User: A methionine on a helix marks one side of the binding site on this DUF2442 domain-containing protein from the Terrabacteria group. I have a nanobody design against it, numbered sequentially rather than by an antibody scheme.

Target: MERHQLFRVTKFKVVDDYTLRIRFDDGSEQTIDFLPVLYGPVFGPLRDKKLFAQVQLIAYAGCLEWPNGADFDPETLRNWPLYKDAIIANRQMFLEPVI

Starting nanobody: QVQLVETGGGLVQAGGSLRLSCAASGRTDDINVMAWFRQAPGTEREFVALIIKLLGRQYADSVKGRFVISRDNDKNMAYLQMNSLKSEDTAIYYCGAIRNPGGRNLRSPSSVDYWGQGTQVTVSS

In silico complex, binder last:
């Protein structure tokens, strides 16, 4: 059974209204504009710039968390260019009711 | 058409750590949420943690600060790293999978489409 490598966020900086520069424990960085993915009941409220700016690094978990409890998987953040289009494409699934 | 198998349970002393794994097989390409629930004797199955594919995670208040859920999408695996374990964490831990999360209370057992058979975690003092 192979072990999954768990990425950890070690630092971040707010660099624009919805944009963070994020450092990971493998020494890599990502600069991410979150606005296109701020949808649904959990992430949609983060379109409020004041709420978005209150993001914090949660050191024990190695992740970023917003005051409403929203967080992103550090692997998704670390590999953002690979996943961004799929995340945006999932928007309709989270907006449509399940009958 | 989806099978979930949990591993990694066992006996551990209070303050210790365990890592649970959940392997998903079958028709897994449209599984959007993986979750952990637990059930102690005489209680209802309660939410522990969930991870939404490519998005984010949520935790029960009772485990926040101690447990970390993660997911390996390439291997259809979910993990629960449990640290600083307490006797009240003793339970059978169940992996759950949800296909279509929209409009659902994802913290409710009734939203889970597929369950594993569970793995026992016992925390002794």
């Amino acid at each position: 059974m192979e072990r999954h490598q768990l990425f950890r966020v070690t630092k971040f900086k707010v660099v624009d209204d919805y944009t963070l520069r994020i450092r990971f424990d493998d020494g890599s960085e990502q600069t991410i504009d979150f606005l296109p993915v701020l949808y649904g009941p959990v992430f949609g409220p983060l379109r409020d710039k004041k709420l978005f700016a209150q993001v914090q690094l949660i050191a024990y978990a190695g992740c970023l968390e917003w005051p409403n409890g929203a967080d992103f998987d550090p692997e998704t953040l670390r590999n953002w260019p690979l996943y961004k289009d799929a995340i945006i494409a999932n928007r309709q699934m989270f907006l449509e009711p399940v009958i | 058409q989806v099978q979930l198998v949990e591993t990694g349970g066992g006996l551990v002393q209070a303050g210790g750590s365990l890592r649970l794994s959940c392997a998903a097989s079958g028709r897994t390409d449209d599984i959007n949420v993986m979750a952990w629930f637990r059930q102690a004797p005489g209680t209802e199955r309660e939410f522990v943690a969930l991870i939404i594919k490519l998005l984010g995670r949520q935790y029960a208040d009772s485990v926040k600060g101690r447990f970390v859920i993660s997911r390996d999408n390439d291997k259809n695996m979910a993990y629960l790293q449990m640290n600083s374990l307490k006797s009240e964490d003793t339970a059978i831990y169940y992996c759950g999978a949800i296909r279509n999360p929209g409009g659902r209370n994802l913290r409710s057992p009734s939203s889970v489409d597929y369950w594993g058979q569970g793995t026992q975690v016992t925390v002794s003092s």

How does the design sit?

Advisor: All structures and binding outcomes here are computed, not measured. The nanobody's CDR1 and CDR3 meet that methionine, target M93, while CDR2 runs along target D71 to D73 and reaches helical I87.

User: What does G102->F do in the binder's CDR3?

Advisor: Predicted affinity is about unchanged, so the starting design remains the current lead. The glycine's backbone hydrogen bond to target V98 gives way to ring contacts with Q92 and E96, perhaps an even trade.

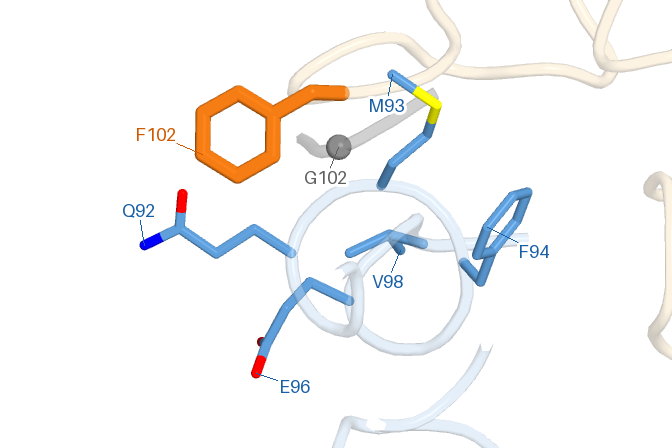
G102->F near target Q92, E96 and V98, with the old side chain gray, the new one orange and target residues blue. Only one of the repeated predictions is pictured each time, with dashes for its possible hydrogen bonds; the text follows the consensus of the predictions, so the two can differ.

User: And G56->H in CDR2?

Advisor: This variant is predicted to bind more weakly. The glycine only grazes target F43 and D71 to D73. The histidine variant has no reliable placement, but a side chain may crowd the neighboring backbone pairing.

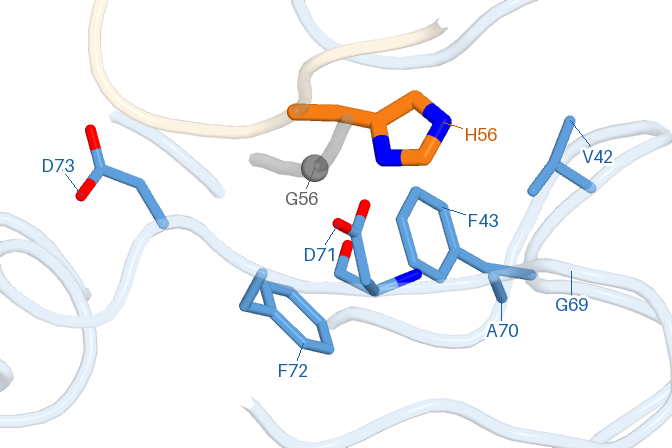
G56->H beside target F43, D71 and D73.

User: What about G56->V with N100->R in CDR3?

Advisor: The calculation disfavors the pair. Binder N100 originally touches target V98, and the new contacts are uncertain. Branched valine could crowd position 56 too, though neither mutation is isolated.

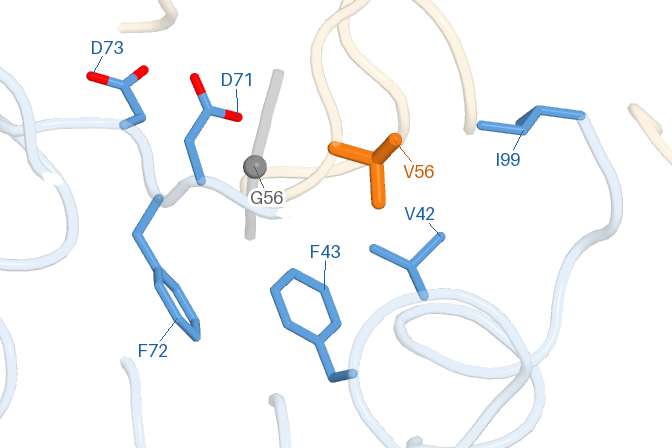
G56->V near target F43 and F72.

User: Suppose we combine L54->Q, R57->E, P101->G and G103->E?

Advisor: That is a predicted loss, with no dependable pose. Binder L54 and P101 ordinarily meet hydrophobic helix residues, and R57 forms a salt bridge with target D71. Glutamate there might repel the aspartate, one of several possible causes.

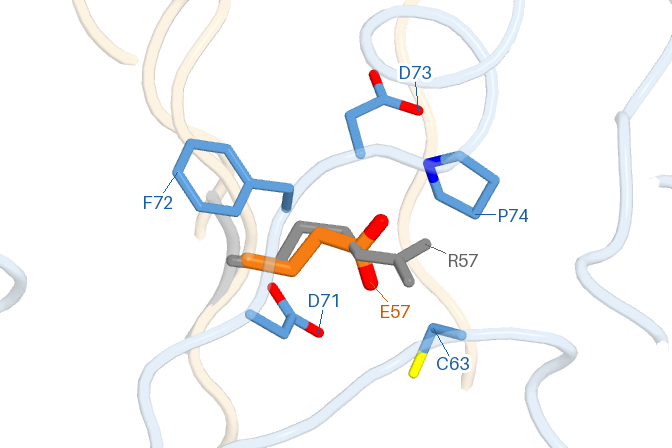
R57->E near target D71 and D73, with the variant laid onto the earlier pose.

User: How about N32->Q in CDR1 with G103->Y?

Advisor: The modelled interaction gets stronger, making this the current lead. The longer glutamine keeps contact with target M93 and adds a hydrogen bond to N90. Tyrosine lies against target F94, L95 and E96, where glycine made little contact. Either mutation could be responsible.

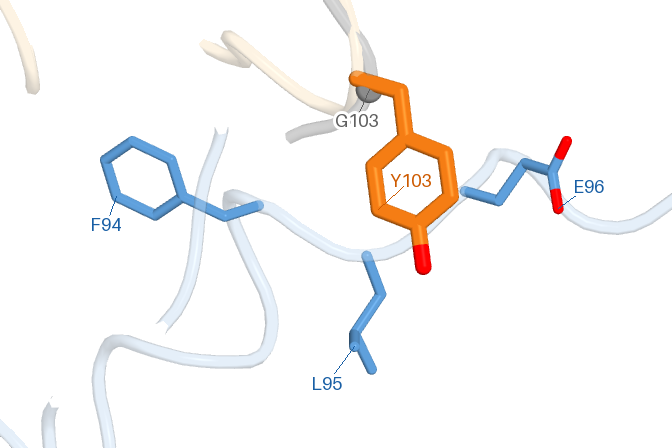
G103->Y against target F94, L95 and E96, with the old binder laid onto the new pose.

User: What happens with L54->M and R57->P?

Advisor: Predicted affinity is far lower, and the placement is unresolved. Binder L54 had rested against target Y83 and I87. R57 had held target D71 through both charge and backbone, and proline lacks the charge and the amide hydrogen, a plausible cost.

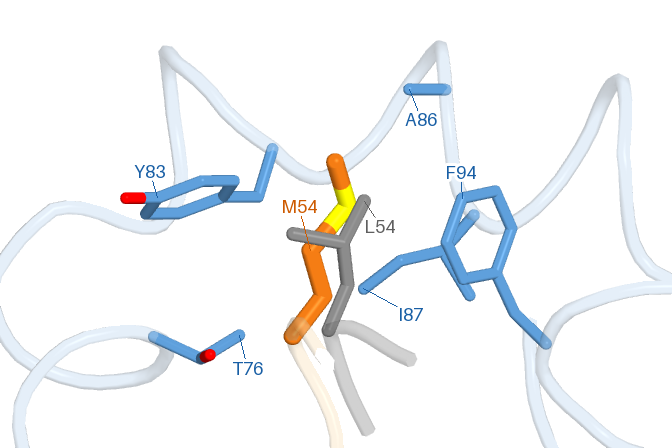
L54->M near target T76, Y83 and I87.

User: And G102->V alone?

Advisor: It is disfavored by the calculation. In the current lead, this glycine hydrogen-bonds to the backbone of target M93. Valine's branching might disturb that, but no trustworthy pose shows it, and phenylalanine was tolerated in the starting design.

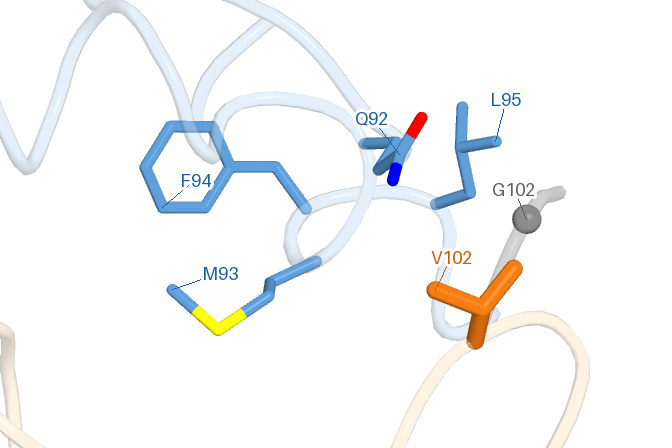
G102->V beside target M93 and F94.

User: What of G56->K with R57->N?

Advisor: The variant is predicted to bind much more weakly and cannot be placed with confidence. Asparagine gives up the salt bridge to target D71. Lysine brings a positive charge next door, but may not fit where glycine sat.

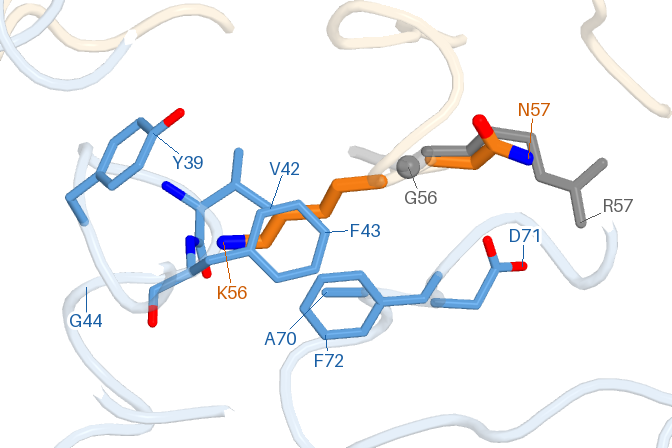
R57->N and G56->K near target F43 and D71, with the variant laid onto the earlier pose.

User: How do N100->T and G102->R fare?

Advisor: The modelled interaction gets weaker. Both original residues engage target M93, one by packing and one through its backbone. The new geometry is unclear, so disruption there is only a guess.

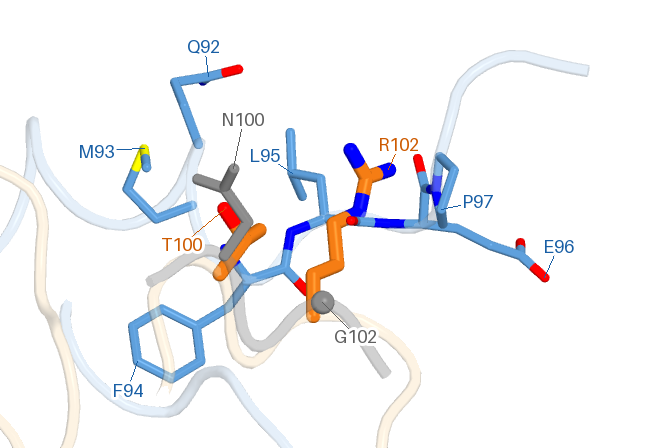
G102->R and N100->T near target M93 and E96, with the variant laid onto the earlier pose.

User: Take L55->S, G56->K, R57->Y and Q58->R together.

Advisor: The predicted loss is large, and no clear pose emerges. This stretch of the binder normally hydrogen-bonds to target D73, D71 and N68. Filling position 56 and removing the salt bridge from 57 are both suspects.

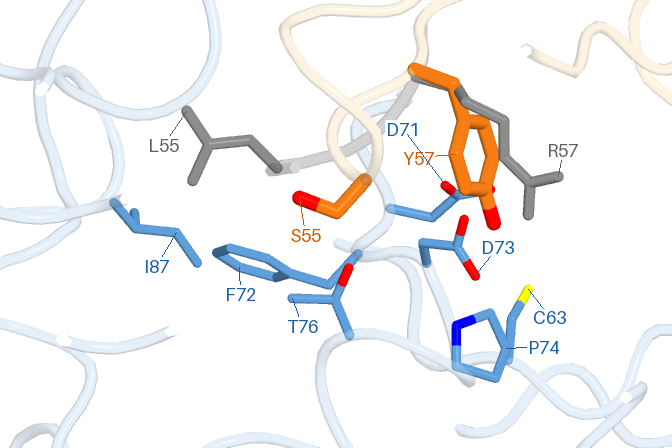
R57->Y and L55->S near target D71, D73 and I87, with the variant laid onto the earlier pose.

User: What about L50->V with L54->E?

Advisor: Predicted affinity is lower, with the pose uncertain. Binder L50 has no consistent target contact, whereas L54 sits against target Y83 and I87. Putting a charge in that hydrophobic spot seems the likelier cause.

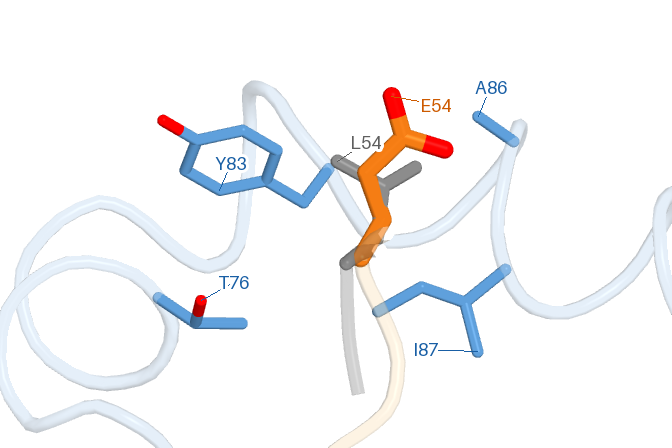
L54->E near target Y83, A86 and I87.

User: And G56->K, G102->L, Y103->I and L106->I?

Advisor: The calculation strongly disfavors them and gives no reliable complex. Position 56 again acquires a side chain, while the CDR3 residues meeting target M93 to E96 and P41 all change. Their effects cannot be separated.

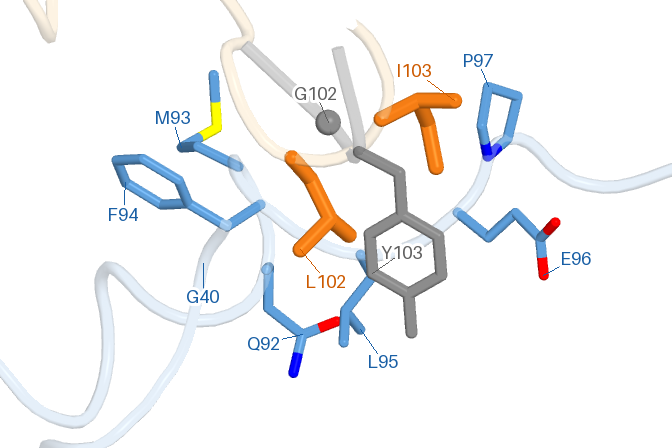
Y103->I and G102->L near target M93, F94 and E96, with the variant laid onto the earlier pose.

User: What does L55->G do?

Advisor: It is predicted to bind more tightly and becomes the current lead. Leucine's contacts with target Y39, F43 and I87 disappear, but the backbone hydrogen bond to D73 survives. Binder L54 trades target Y83 for A86 and N90, and binder Q58 reaches target G69. Glycine may let the loop settle more comfortably.

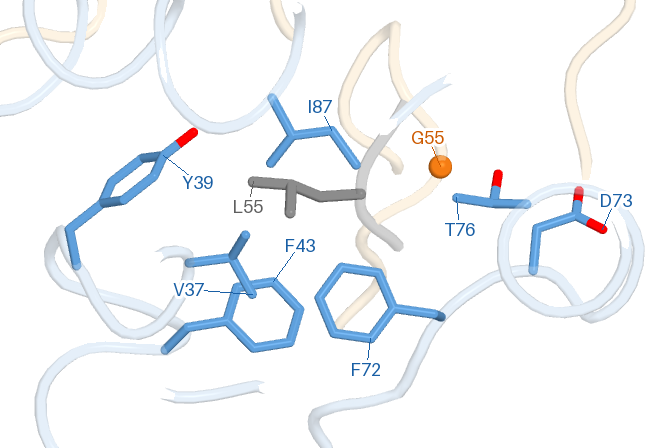
L55->G near target F43, D73 and I87.

User: How about K53->Y in CDR2 with N100->R?

Advisor: The result is a predicted loss. Neither residue at 53 steadily touches the target. Arginine leans on target M93 more than asparagine did, while binder L54 loses target N90. These contacts don't clearly explain the decline.

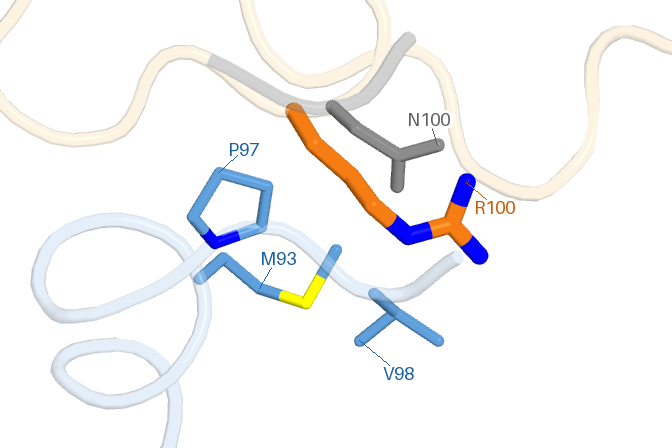
N100->R near target M93 and V98.

User: And N100->F with L106->I?

Advisor: The modelled interaction gets much weaker. Phenylalanine gains contact with target M93 and V98, but isoleucine keeps only P41, where leucine also reached F94. Binder K64 loses its hydrogen bond to target P67, and binder Y103 leaves target E96. Those losses may outweigh the added packing.

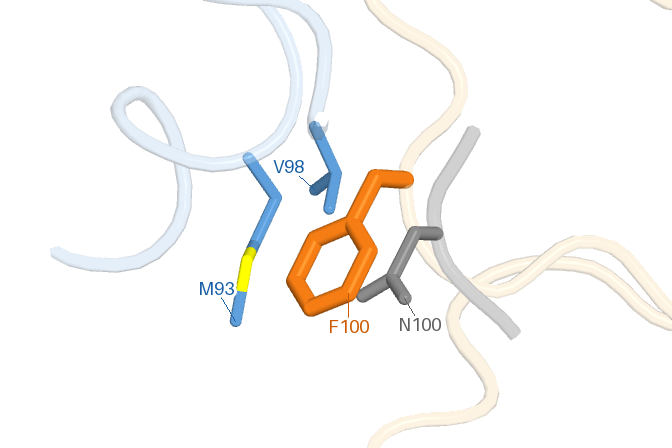
N100->F near target M93 and V98.

User: What if K53->Y comes with Y59->F?

Advisor: The calculation favors this variant, now the current lead. Position 53 still makes no steady contact, and position 59 keeps its backbone hydrogen bond to target G69 without the hydroxyl. Binder R57 additionally touches target D73, but the cause of the gain is unclear.

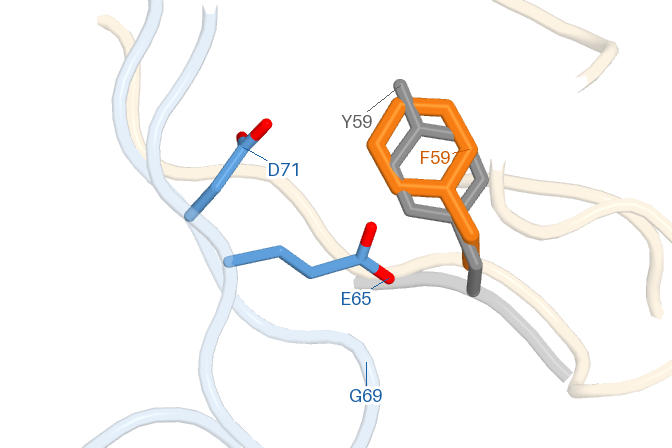
Y59->F near target E65, G69 and D71.

User: What about L54->Y and R57->Y?

Advisor: Predicted affinity is much lower, with no credible placement. Tyrosine may be too bulky where leucine meets target A86, I87 and N90, and at 57 it cannot form the salt bridge to target D71.

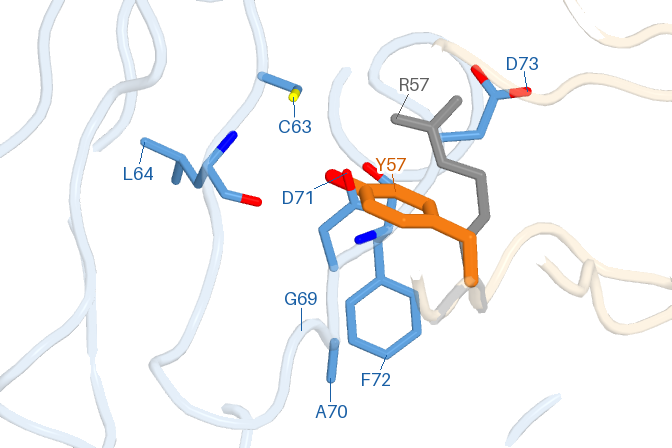
R57->Y near target D71 and D73, with the variant laid onto the earlier pose.

User: And R99->L, N100->R, Y103->K and S108->D in CDR3?

Advisor: Together they give a predicted gain and become the current lead. R100 rests on target M93, which L99 only brushes, as R99 did. K103 skims target F94 and E96 where tyrosine pressed against E96, and position 108 still has no steady contact. Lysine may suit the acidic E96, but no salt bridge appears. Since N100->R also occurs in disfavored variants, context probably matters.

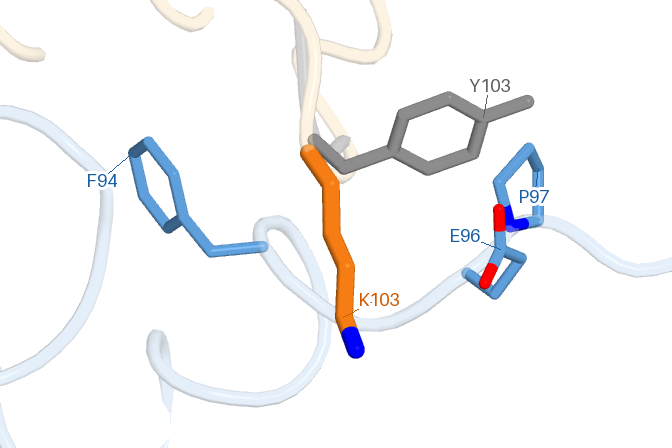
Y103->K near target F94, E96 and P97.

User: Which design comes out best overall?

Advisor: That variant does, with a confidently modelled interface and far higher predicted affinity than the start. It carries N32->Q, K53->Y, L55->G, Y59->F, R99->L, N100->R, G103->K and S108->D.

Final nanobody: QVQLVETGGGLVQAGGSLRLSCAASGRTDDIQVMAWFRQAPGTEREFVALIIYLGGRQFADSVKGRFVISRDNDKNMAYLQMNSLKSEDTAIYYCGAILRPGKRNLRDPSSVDYWGQGTQVTVSS

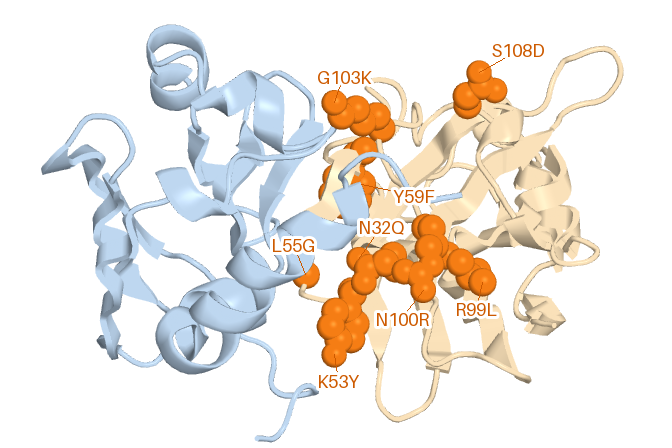
The final complex, with the target pale blue, the binder pale orange and side chains that differ from the start as orange spheres.

User: So what does this target want from a binder?

Advisor: The predictions favor a CDR2 whose backbone pairs with the target, through binder G55, R57 and F59 to target D73, D71 and G69. They favor glycine at 55 and 56, arginine at 57 for the salt bridge, and leucine at 54 against target A86 and I87. The evidence for 54 and 57 comes only from combined mutations.

Around target M93 and F94, the favored design uses binder I52, P101 and R100 for packing, G102 for a backbone hydrogen bond, and Q32 to reach target N90. Binder L106 covers target P41, and framework K64 pairs with target E65.

The predictions argue against a side chain at 56, losing the positive charge at 57, a polar or bulky replacement at 54, and valine at 102. Added bulk is no guarantee of tighter predicted binding, and at 55 removing the side chain is favored.